The target is an XRE family transcriptional regulator from Alphaproteobacteria.

Target sequence: MPDADHKPSAVNARLGRRLQALRQERGLTLADLARLSGVSRSMLSQIERGASSPTVATLLNLTRALEIEFAALVDEAVPARPAIRVIAAGEAPVIENYGTGCTLRILSPPEQVDAHEVYEIRLEAGARMDSAPHRRGCREQVIALDGAVRVTADGEGRDLGPGDTALYPADVAHAIAAGETPARILLIVRFEG

Starting minibinder sequence: PLEVYLEERGLTVIKDDDVIVVIDREGDSSRIDRDGNRLTVYSDGLTVEPGLIRRLYRDLWLQ

Computed backbone of the complex, before any changes:
Amino acid sequence: MPDADHKPSAVNARLGRRLQALRQERGLTLADLARLSGVSRSMLSQIERGASSPTVATLLNLTRALEIEFAALVDEAVPARPAIRVIAAGEAPVIENYGTGCTLRILSPPEQVDAHEVYEIRLEAGARMDSAPHRRGCREQVIALDGAVRVTADGEGRDLGPGDTALYPADVAHAIAAGETPARILLIVRFEG
Amino acid sequence: PLEVYLEERGLTVIKDDDVIVVIDREGDSSRIDRDGNRLTVYSDGLTVEPGLIRRLYRDLWLQ
Repeated sequence: MPDADHKPSAVNARLGRRLQALRQERGLTLADLARLSGVSRSMLSQIERGASSPTVATLLNLTRALEIEFAALVDEAVPARPAIRVIAAGEAPVIENYGTGCTLRILSPPEQVDAHEVYEIRLEAGARMDSAPHRRGCREQVIALDGAVRVTADGEGRDLGPGDTALYPADVAHAIAAGETPARILLIVRFEG
Repeated sequence: PLEVYLEERGLTVIKDDDVIVVIDREGDSSRIDRDGNRLTVYSDGLTVEPGLIRRLYRDLWLQ
């Protein structure tokens, strides 16, 4: 009974994983998708765990809510995504009160965790972010957009003004700090396998 | 997986609805409160990397 990819339970498991991936790519909770699709949260949970075989009507409601073709939901070989993916500013997750006065808006999609992460960071005057070394080979790039920041890596510090870019190893201790005025930066984190 | 990631770093995670507390071996902690897609961080000796916060959000709240 276990490990039977062609049985209905295996089909349900694949569909459930597919639905969960599509939902998470869009930053939606089960409650969010339930509201958008009209499918109950309980039913969505059952479908994602492979515990329920959804009706065609349910699948169509889900495709409309996710803005995908029906075929893309049921057939992993069919591309689900348009060539251009837009994450609206209000949809991006926000980390508030980080460090000593930093707000991070997460611009990279969730499937890129541990590979390629992009953040827009607002630093209040005097704010700082201190980071312990990331895993070996990790590199960071800071692009200053507004105000000035000081980037410190492995004990060396450099000041950045608007338009400046700093690239540095992030598998050593590092920090980003605003001076007497607020600052805004983009932070790009790249992990190398 | 999240459990392996946490074990490798000596971290314990306690979740209760929209609150997560991360605790290290020294007993230092960080609390993360969720309101929709907004995550507010309260550090008490422990600074949790943004990537871990992102992973906790994905794995524990978007499930």

All structures and binding effects described here are computational predictions, not experimental measurements.

## Round 1: Leu39 and Arg54

Binder leucine 39 changes to proline and arginine 54 to threonine. Leu39, in a strand, pairs its backbone with target Val94 and Glu96 and rests against Ile95. Arg54, in the binder's second helix, touches target Ile106, Pro110 and Val113 and hydrogen-bonds to the Ser108 backbone.

The calculation strongly disfavors the pair, so the starting design remains the current lead. Of those target partners, Pro39 keeps only Glu96 and Thr54 only Val113. Proline has no backbone NH to donate, which probably damages the strand pairing, though either mutation could contribute.

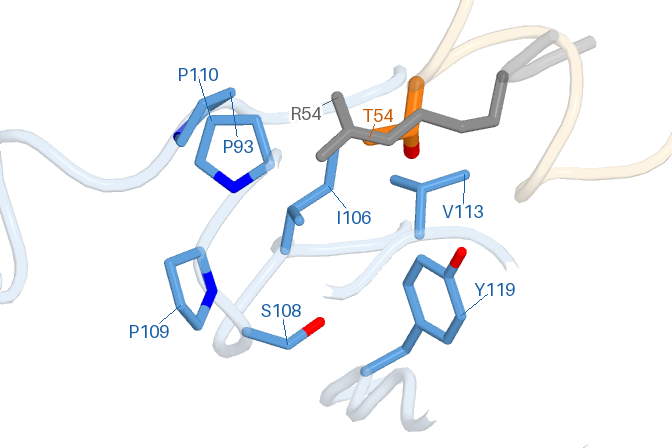
Arginine 54 to threonine near target Ile106, Pro110 and Val113, with the old side chain gray, the new one orange and target residues blue. Here and below, any dashes link polar atoms that lie close in one sampled model; a bond that most other predictions lack is treated as absent in the text.

## Round 2: Leu39

Leucine 39, which lies against target Ile95, becomes lysine.

This is predicted to impair binding severely and is discarded. The variant cannot be placed reliably on the target, so its contacts are unknown. A charged group may be poorly tolerated beside the nonpolar Ile95.

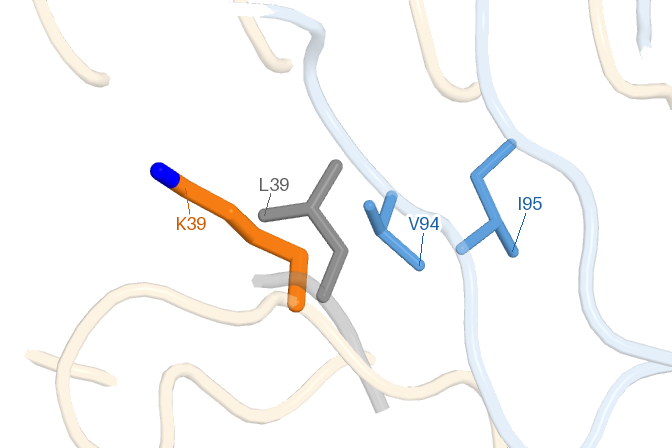
Leucine 39 to lysine, overlaid on the current lead's pose beside target Val94 and Ile95.

## Round 3: Arg34, Val41, Glu49 and Arg55

Arginine 34 changes to proline, valine 41 to threonine, glutamate 49 to tyrosine and arginine 55 to alanine. Arg34 has no consistent target partner, while the Val41 backbone bonds to target Glu96 and Asn97. Glu49 hydrogen-bonds to target His134, and Arg55 forms a salt bridge with target Asp114.

The combination is heavily disfavored by the calculation and dropped. No dependable complex emerges. Proline might disrupt the binder strand containing position 34, but the four effects cannot be separated.

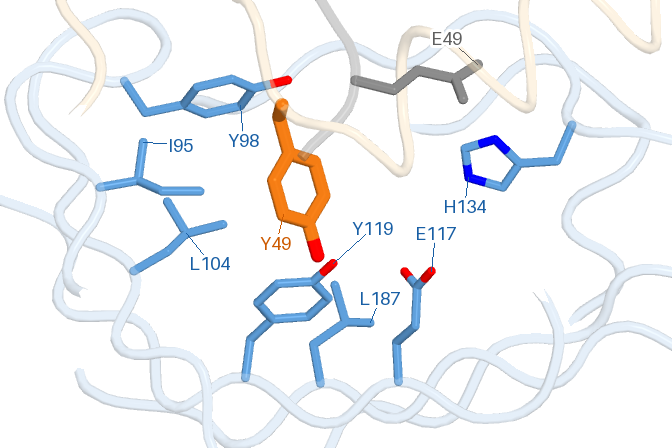
Glutamate 49 to tyrosine, overlaid on the current lead's pose near target Tyr98, Tyr119 and His134.

## Round 4: Leu39

Leucine 39, paired with target Val94 and Glu96 and touching Ile95, becomes phenylalanine.

The calculation disfavors the mutation, and leucine stays. Phe39 keeps all these contacts, while binder Arg54 shifts from target Pro110 toward Glu117 and Tyr119. The ring may fit less comfortably, but the contacts do not clearly explain the result.

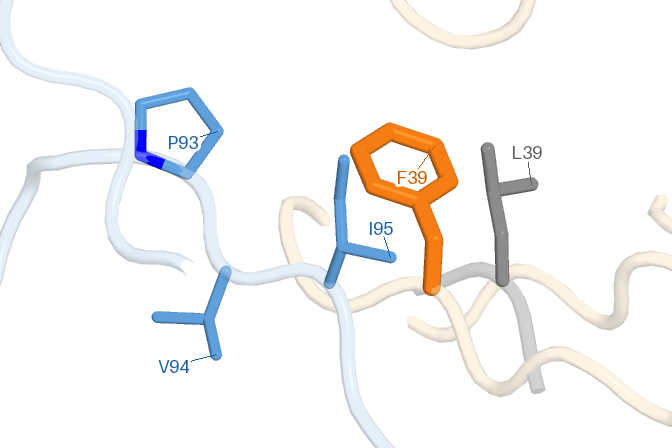
Leucine 39 to phenylalanine beside target Pro93, Val94 and Ile95.

## Round 5: Arg54

Arginine 54 changes to glutamine. The arginine lies across target Ile106, Pro110 and Val113 and bonds to the Ser108 backbone.

This mutation is predicted to improve binding, and the variant becomes the current lead. Gln54 retains target Ile106 and Val113, and both touches and hydrogen-bonds to Tyr119. A shorter, neutral amide plausibly suits this largely nonpolar patch while offering the tyrosine a polar partner.

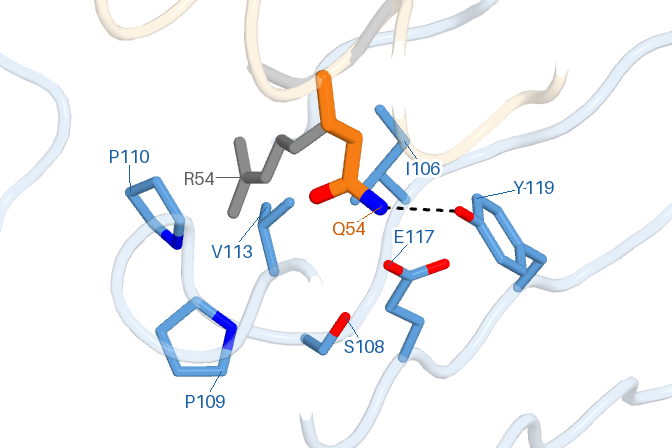
Arginine 54 to glutamine among target Ile106, Val113 and Tyr119.

## Round 6: Glu49

Glutamate 49, a loop residue resting against target His134, becomes leucine.

Predicted binding is essentially unchanged, so glutamate stays. Leu49 also leans on the histidine, suggesting that this contact does not require a negative charge.

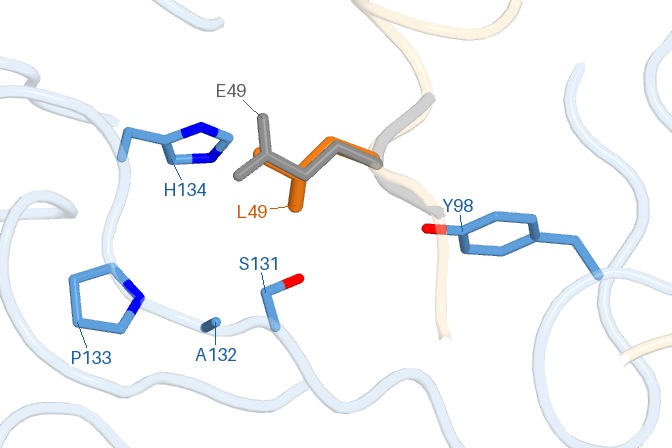
Glutamate 49 to leucine near target Pro133 and His134.

## Round 7: Arg58 and Trp61

In the second helix, arginine 58 changes to tyrosine and tryptophan 61 to leucine. Arg58 touches target Pro110 and bonds to its backbone, whereas Trp61 makes no lasting target contact.

The calculation favors the pair, and both join the current lead. Tyr58 lies against target Pro110 and Gln24, bonding to the latter through its own backbone, while Leu61 only grazes target Thr29. Binder Leu62 gains a backbone hydrogen bond with target Leu30, and binder Gly51 loses one to target Tyr119. Anchoring the helix end on another part of the target may explain the gain, though neither mutation is tested alone.

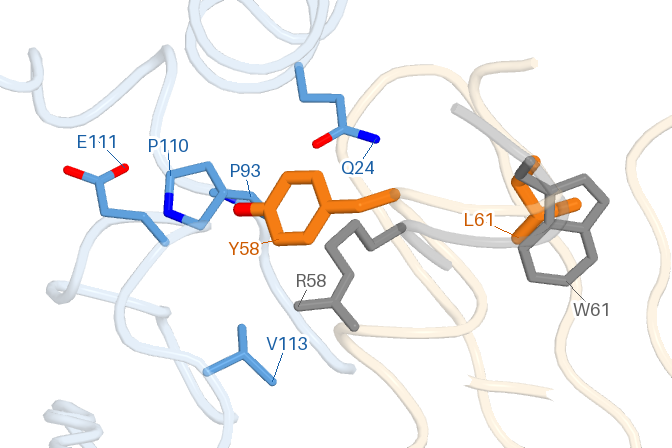
Arginine 58 to tyrosine and tryptophan 61 to leucine, with target Gln24 and Pro110.

## Round 8: Asp59

Aspartate 59, which just brushes target Gln24, becomes glutamate.

The calculation is indifferent, and the current lead stands. Glu59 makes the same marginal contact, so the extra length apparently reaches nothing useful.

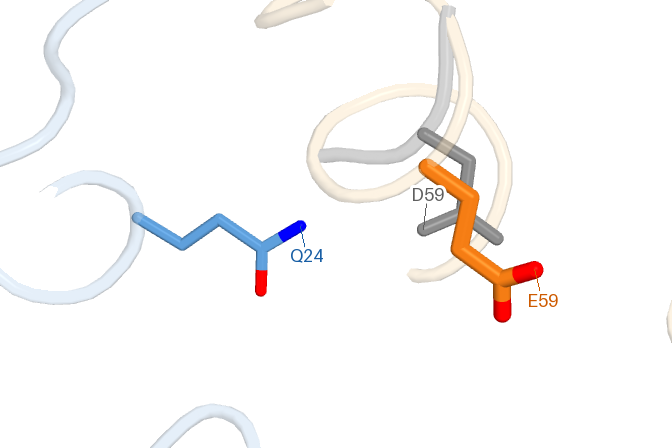
Aspartate 59 to glutamate near target Gln24.

## Round 9: Val41 and Tyr42

Valine 41 changes to asparagine and tyrosine 42 to histidine. The Val41 backbone bonds to target Glu96 and Asn97, and Tyr42 lightly touches that same asparagine.

Together they are predicted to impair binding and are set aside. Local contacts persist, but binder Leu62 loses its hold on target Thr29 and Leu30. Asparagine favors strands less than valine does, which might matter, although the distant losses have no obvious explanation.

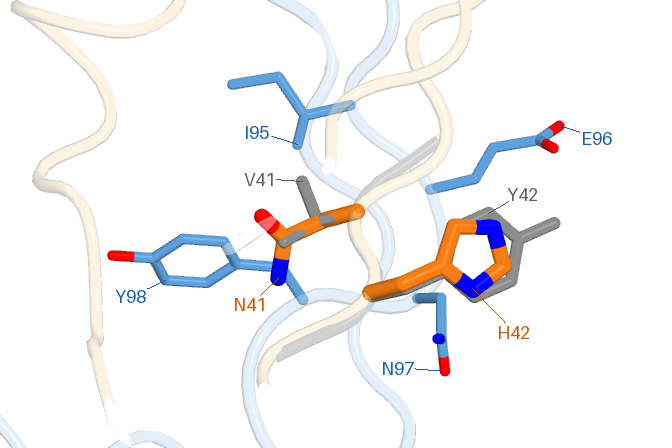
Valine 41 to asparagine and tyrosine 42 to histidine beside target Glu96, Asn97 and Tyr98.

## Round 10: Thr40, Val41, Tyr58 and Leu62

Threonine 40 changes to asparagine, valine 41 to histidine, tyrosine 58 to glutamine and leucine 62 to tryptophan. Thr40 and Val41 bond to target Glu96, and Val41 also to target Asn97. Tyr58 touches target Gln24 and Pro110, while Leu62 engages target Arg23 and Gly27 through Leu30.

This set is strongly disfavored by the calculation and is not kept. Asn40 loses its hydrogen bond, His41 loses the one to target Asn97, and Gln58 disengages. Trp62 lands on a different target patch that includes Ile87, Pro93 and Ile106. The helix end appears displaced, and its new contacts seem not to repay the losses.

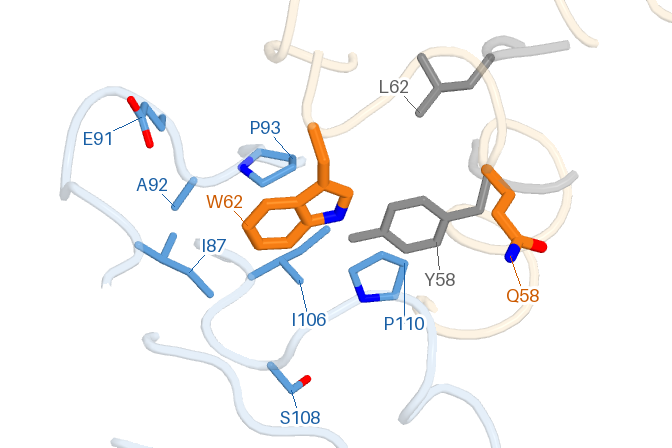
Leucine 62 to tryptophan and tyrosine 58 to glutamine near target Ile87, Pro93 and Pro110, with the earlier binder overlaid on the new pose.

## Round 11: Pro1

Proline 1, which has no regular contact with the target, becomes methionine.

The predicted effect is neutral, and proline is retained. Met1 finds no partner either, which probably explains the result.

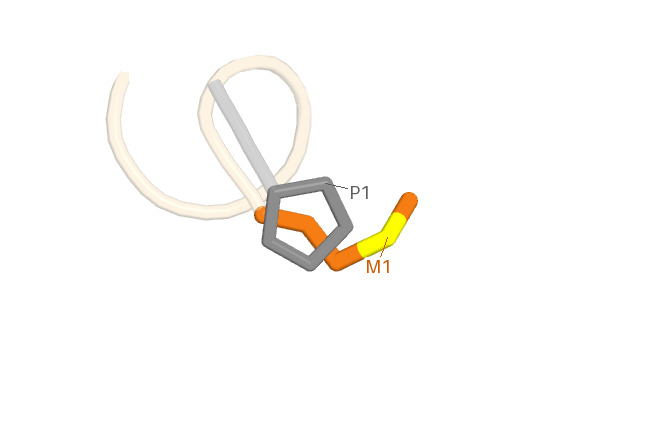
Proline 1 to methionine, with no target residue near enough to show.

## Round 12: Arg25

Arginine 25, in a binder loop and without a stable target contact, changes to glutamate.

The calculation neither favors nor disfavors this, leaving the current lead in place. Glu25 also stays clear of the target, so charge here seems unimportant.

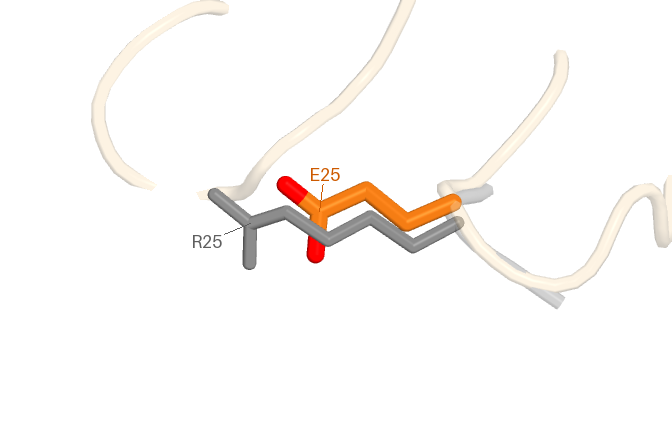
Arginine 25 to glutamate, with no target residue in range.

## Round 13: Arg55

Arginine 55, salt-bridged to target Asp114, becomes lysine.

Predicted binding holds level, and the mutation is not adopted. Lys55 preserves the bridge and adds contact with target Val113, so the two positive side chains appear interchangeable.

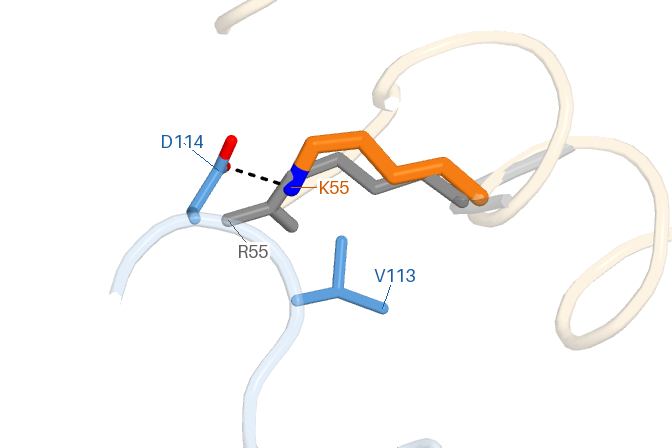
Arginine 55 to lysine beside target Val113 and Asp114.

## Round 14: Glu49 and Gln54

Glutamate 49 changes to proline and glutamine 54 to histidine. Glu49 bonds to target His134, while Gln54 touches target Ile106 and Val113 and bonds to Tyr119.

The calculation shows no clear preference, so neither is carried forward. Pro49 leaves target His134, and His54 trades its hydrogen bond for contact with target Pro109 and Pro110. Binder Arg55 loses its salt bridge, but the binder's Gly51 backbone picks up target Tyr119. Gains and losses may roughly cancel.

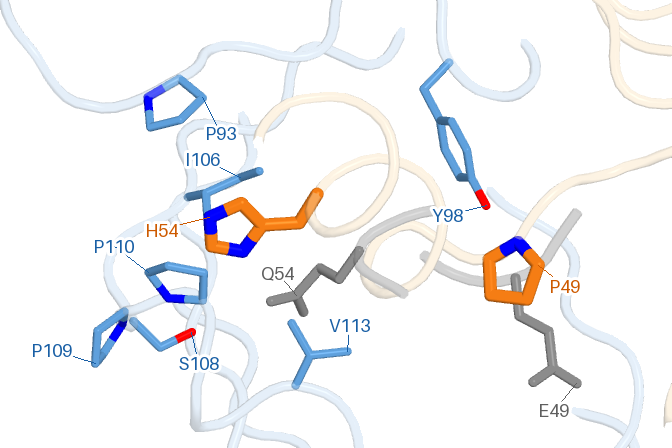
Glutamine 54 to histidine and glutamate 49 to proline, with target Tyr98, Ile106 and Pro110.

## Round 15: Gln54 and Tyr58

Glutamine 54 changes to tryptophan and tyrosine 58 to phenylalanine. Gln54 bonds to target Tyr119, and Tyr58 sits against target Gln24 and Pro110.

The pair is predicted to impair binding and is dropped. Trp54 spreads over the target's Ile106 and Pro110 patch without that hydrogen bond, and Phe58 exchanges target Gln24 for Leu36. Binder Leu62 loses target Arg23 and Gly27. The bulky indole may push the helix end aside, though the missing hydroxyl at 58 could also matter.

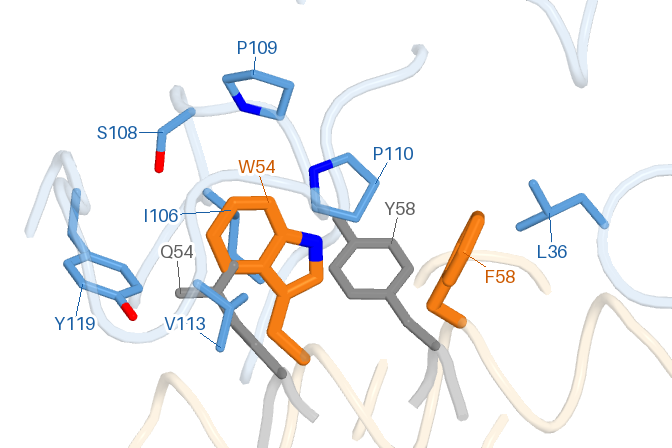
Glutamine 54 to tryptophan and tyrosine 58 to phenylalanine near target Leu36, Ile106 and Pro110.

## Round 16: Tyr42

Tyrosine 42, in glancing contact with target Asn97, becomes glutamine.

No appreciable change in binding is predicted, and tyrosine stays. Gln42 is equally peripheral. This tolerance hints that position 41 mattered more in round 9, although histidine at 42 is not tested alone.

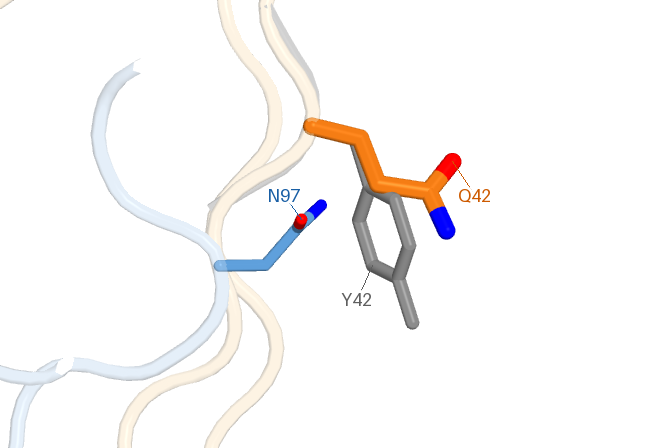
Tyrosine 42 to glutamine beside target Asn97.

## Round 17: Thr47, Val48, Gln54 and Leu62

Threonine 47 changes to tyrosine, valine 48 to glutamate, glutamine 54 to tyrosine and leucine 62 to valine. Thr47 skims target Tyr98 and Asp130, and the Val48 backbone bonds to that tyrosine. Gln54 bonds to target Tyr119, and Leu62 holds target Arg23 and Gly27 through Leu30.

The calculation disfavors the set, and the current lead is unchanged. Glu48 keeps the backbone bond, and Tyr54 reaches target Pro93, Pro109 and Pro110 and bonds to the Ser108 backbone. Tyr47 and Val62 make no lasting contact, and binder Tyr58 leaves target Gln24. As in round 15, a large ring at 54 accompanies a loosened helix end, but the shorter valine could also be responsible.

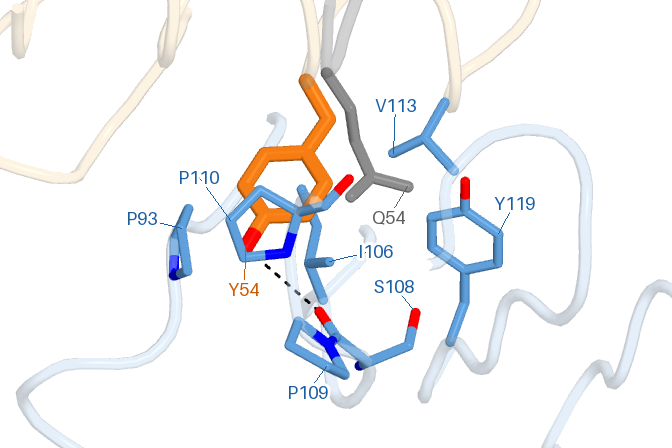
Glutamine 54 to tyrosine among target Pro93, Ile106, Ser108 and Pro110.

## Round 18: Ser30, Gly51, Arg55 and Leu61

Serine 30 changes to threonine, glycine 51 to serine, arginine 55 to methionine and leucine 61 to phenylalanine. Ser30 has no regular target partner, and Gly51 scarcely reaches target Val113, Glu117 and Tyr119. Arg55 pairs with target Asp114, and Leu61 grazes target Thr29.

The combination is predicted to improve binding and becomes the current lead. Ser51 hydrogen-bonds to target Glu117, and Met55 lies against target Val113 and Asp114 in place of the salt bridge. Thr30 and Phe61 add no contacts, while binder Leu39 and Leu62 lose their packing against target Ile95 and Leu28, respectively. Positions 51 and 55 are the likeliest contributors, but no mutation is isolated.

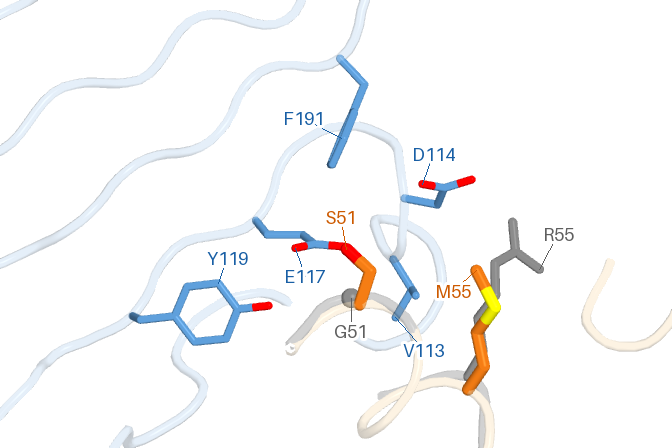
Glycine 51 to serine and arginine 55 to methionine near target Val113, Asp114 and Glu117.

## The resulting design

The round 18 variant is the best overall, and the calculation strongly favors it over the start. It carries Thr30, Ser51, Gln54, Met55, Tyr58 and Phe61.

Final sequence: PLEVYLEERGLTVIKDDDVIVVIDREGDSTRIDRDGNRLTVYSDGLTVEPSLIQMLYYDLFLQ

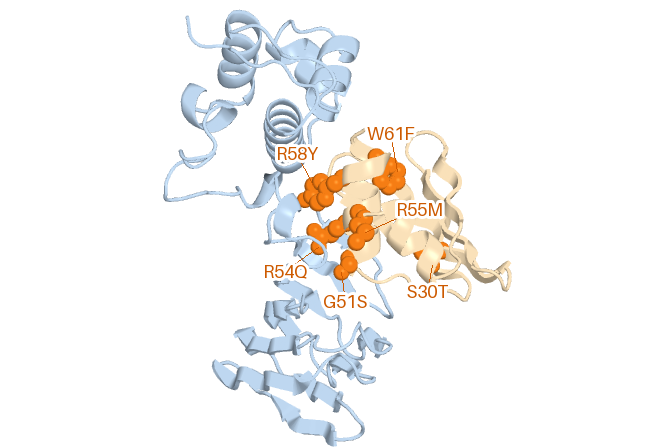
The whole final complex, with the target pale blue, the binder pale orange and side chains that differ from the start as orange spheres.

## What the predictions favor

The predictions favor a binder whose residues 37 to 41 run along target Gly90 to Asn97, held largely by hydrogen bonds to the target backbone. Leucine is preferred at 39 over lysine or phenylalanine, and every combination replacing Val41 fares worse. Binder Pro50, Ile53 and Tyr57 supply nonpolar contacts around target Tyr98, Ile95 and Pro93, though they are never varied.

On the binder helix, the clearest preference is glutamine over arginine at 54, meeting target Ile106, Val113 and Tyr119. The favored combinations add a small hydroxyl at 51 for target Glu117, methionine at 55 against target Val113, and tyrosine at 58 against target Gln24 and Pro110. They keep leucine at 62, near target Arg23 and Gly27. Charge appears dispensable at binder positions 49 and 55, and the single mutations at 1, 25, 42 and 59 make little difference.

The predictions argue against proline in the pairing strand, tryptophan or tyrosine at 54, and changes that pull binder residues 58 and 62 from their sites, although these warnings all rest on combined mutations.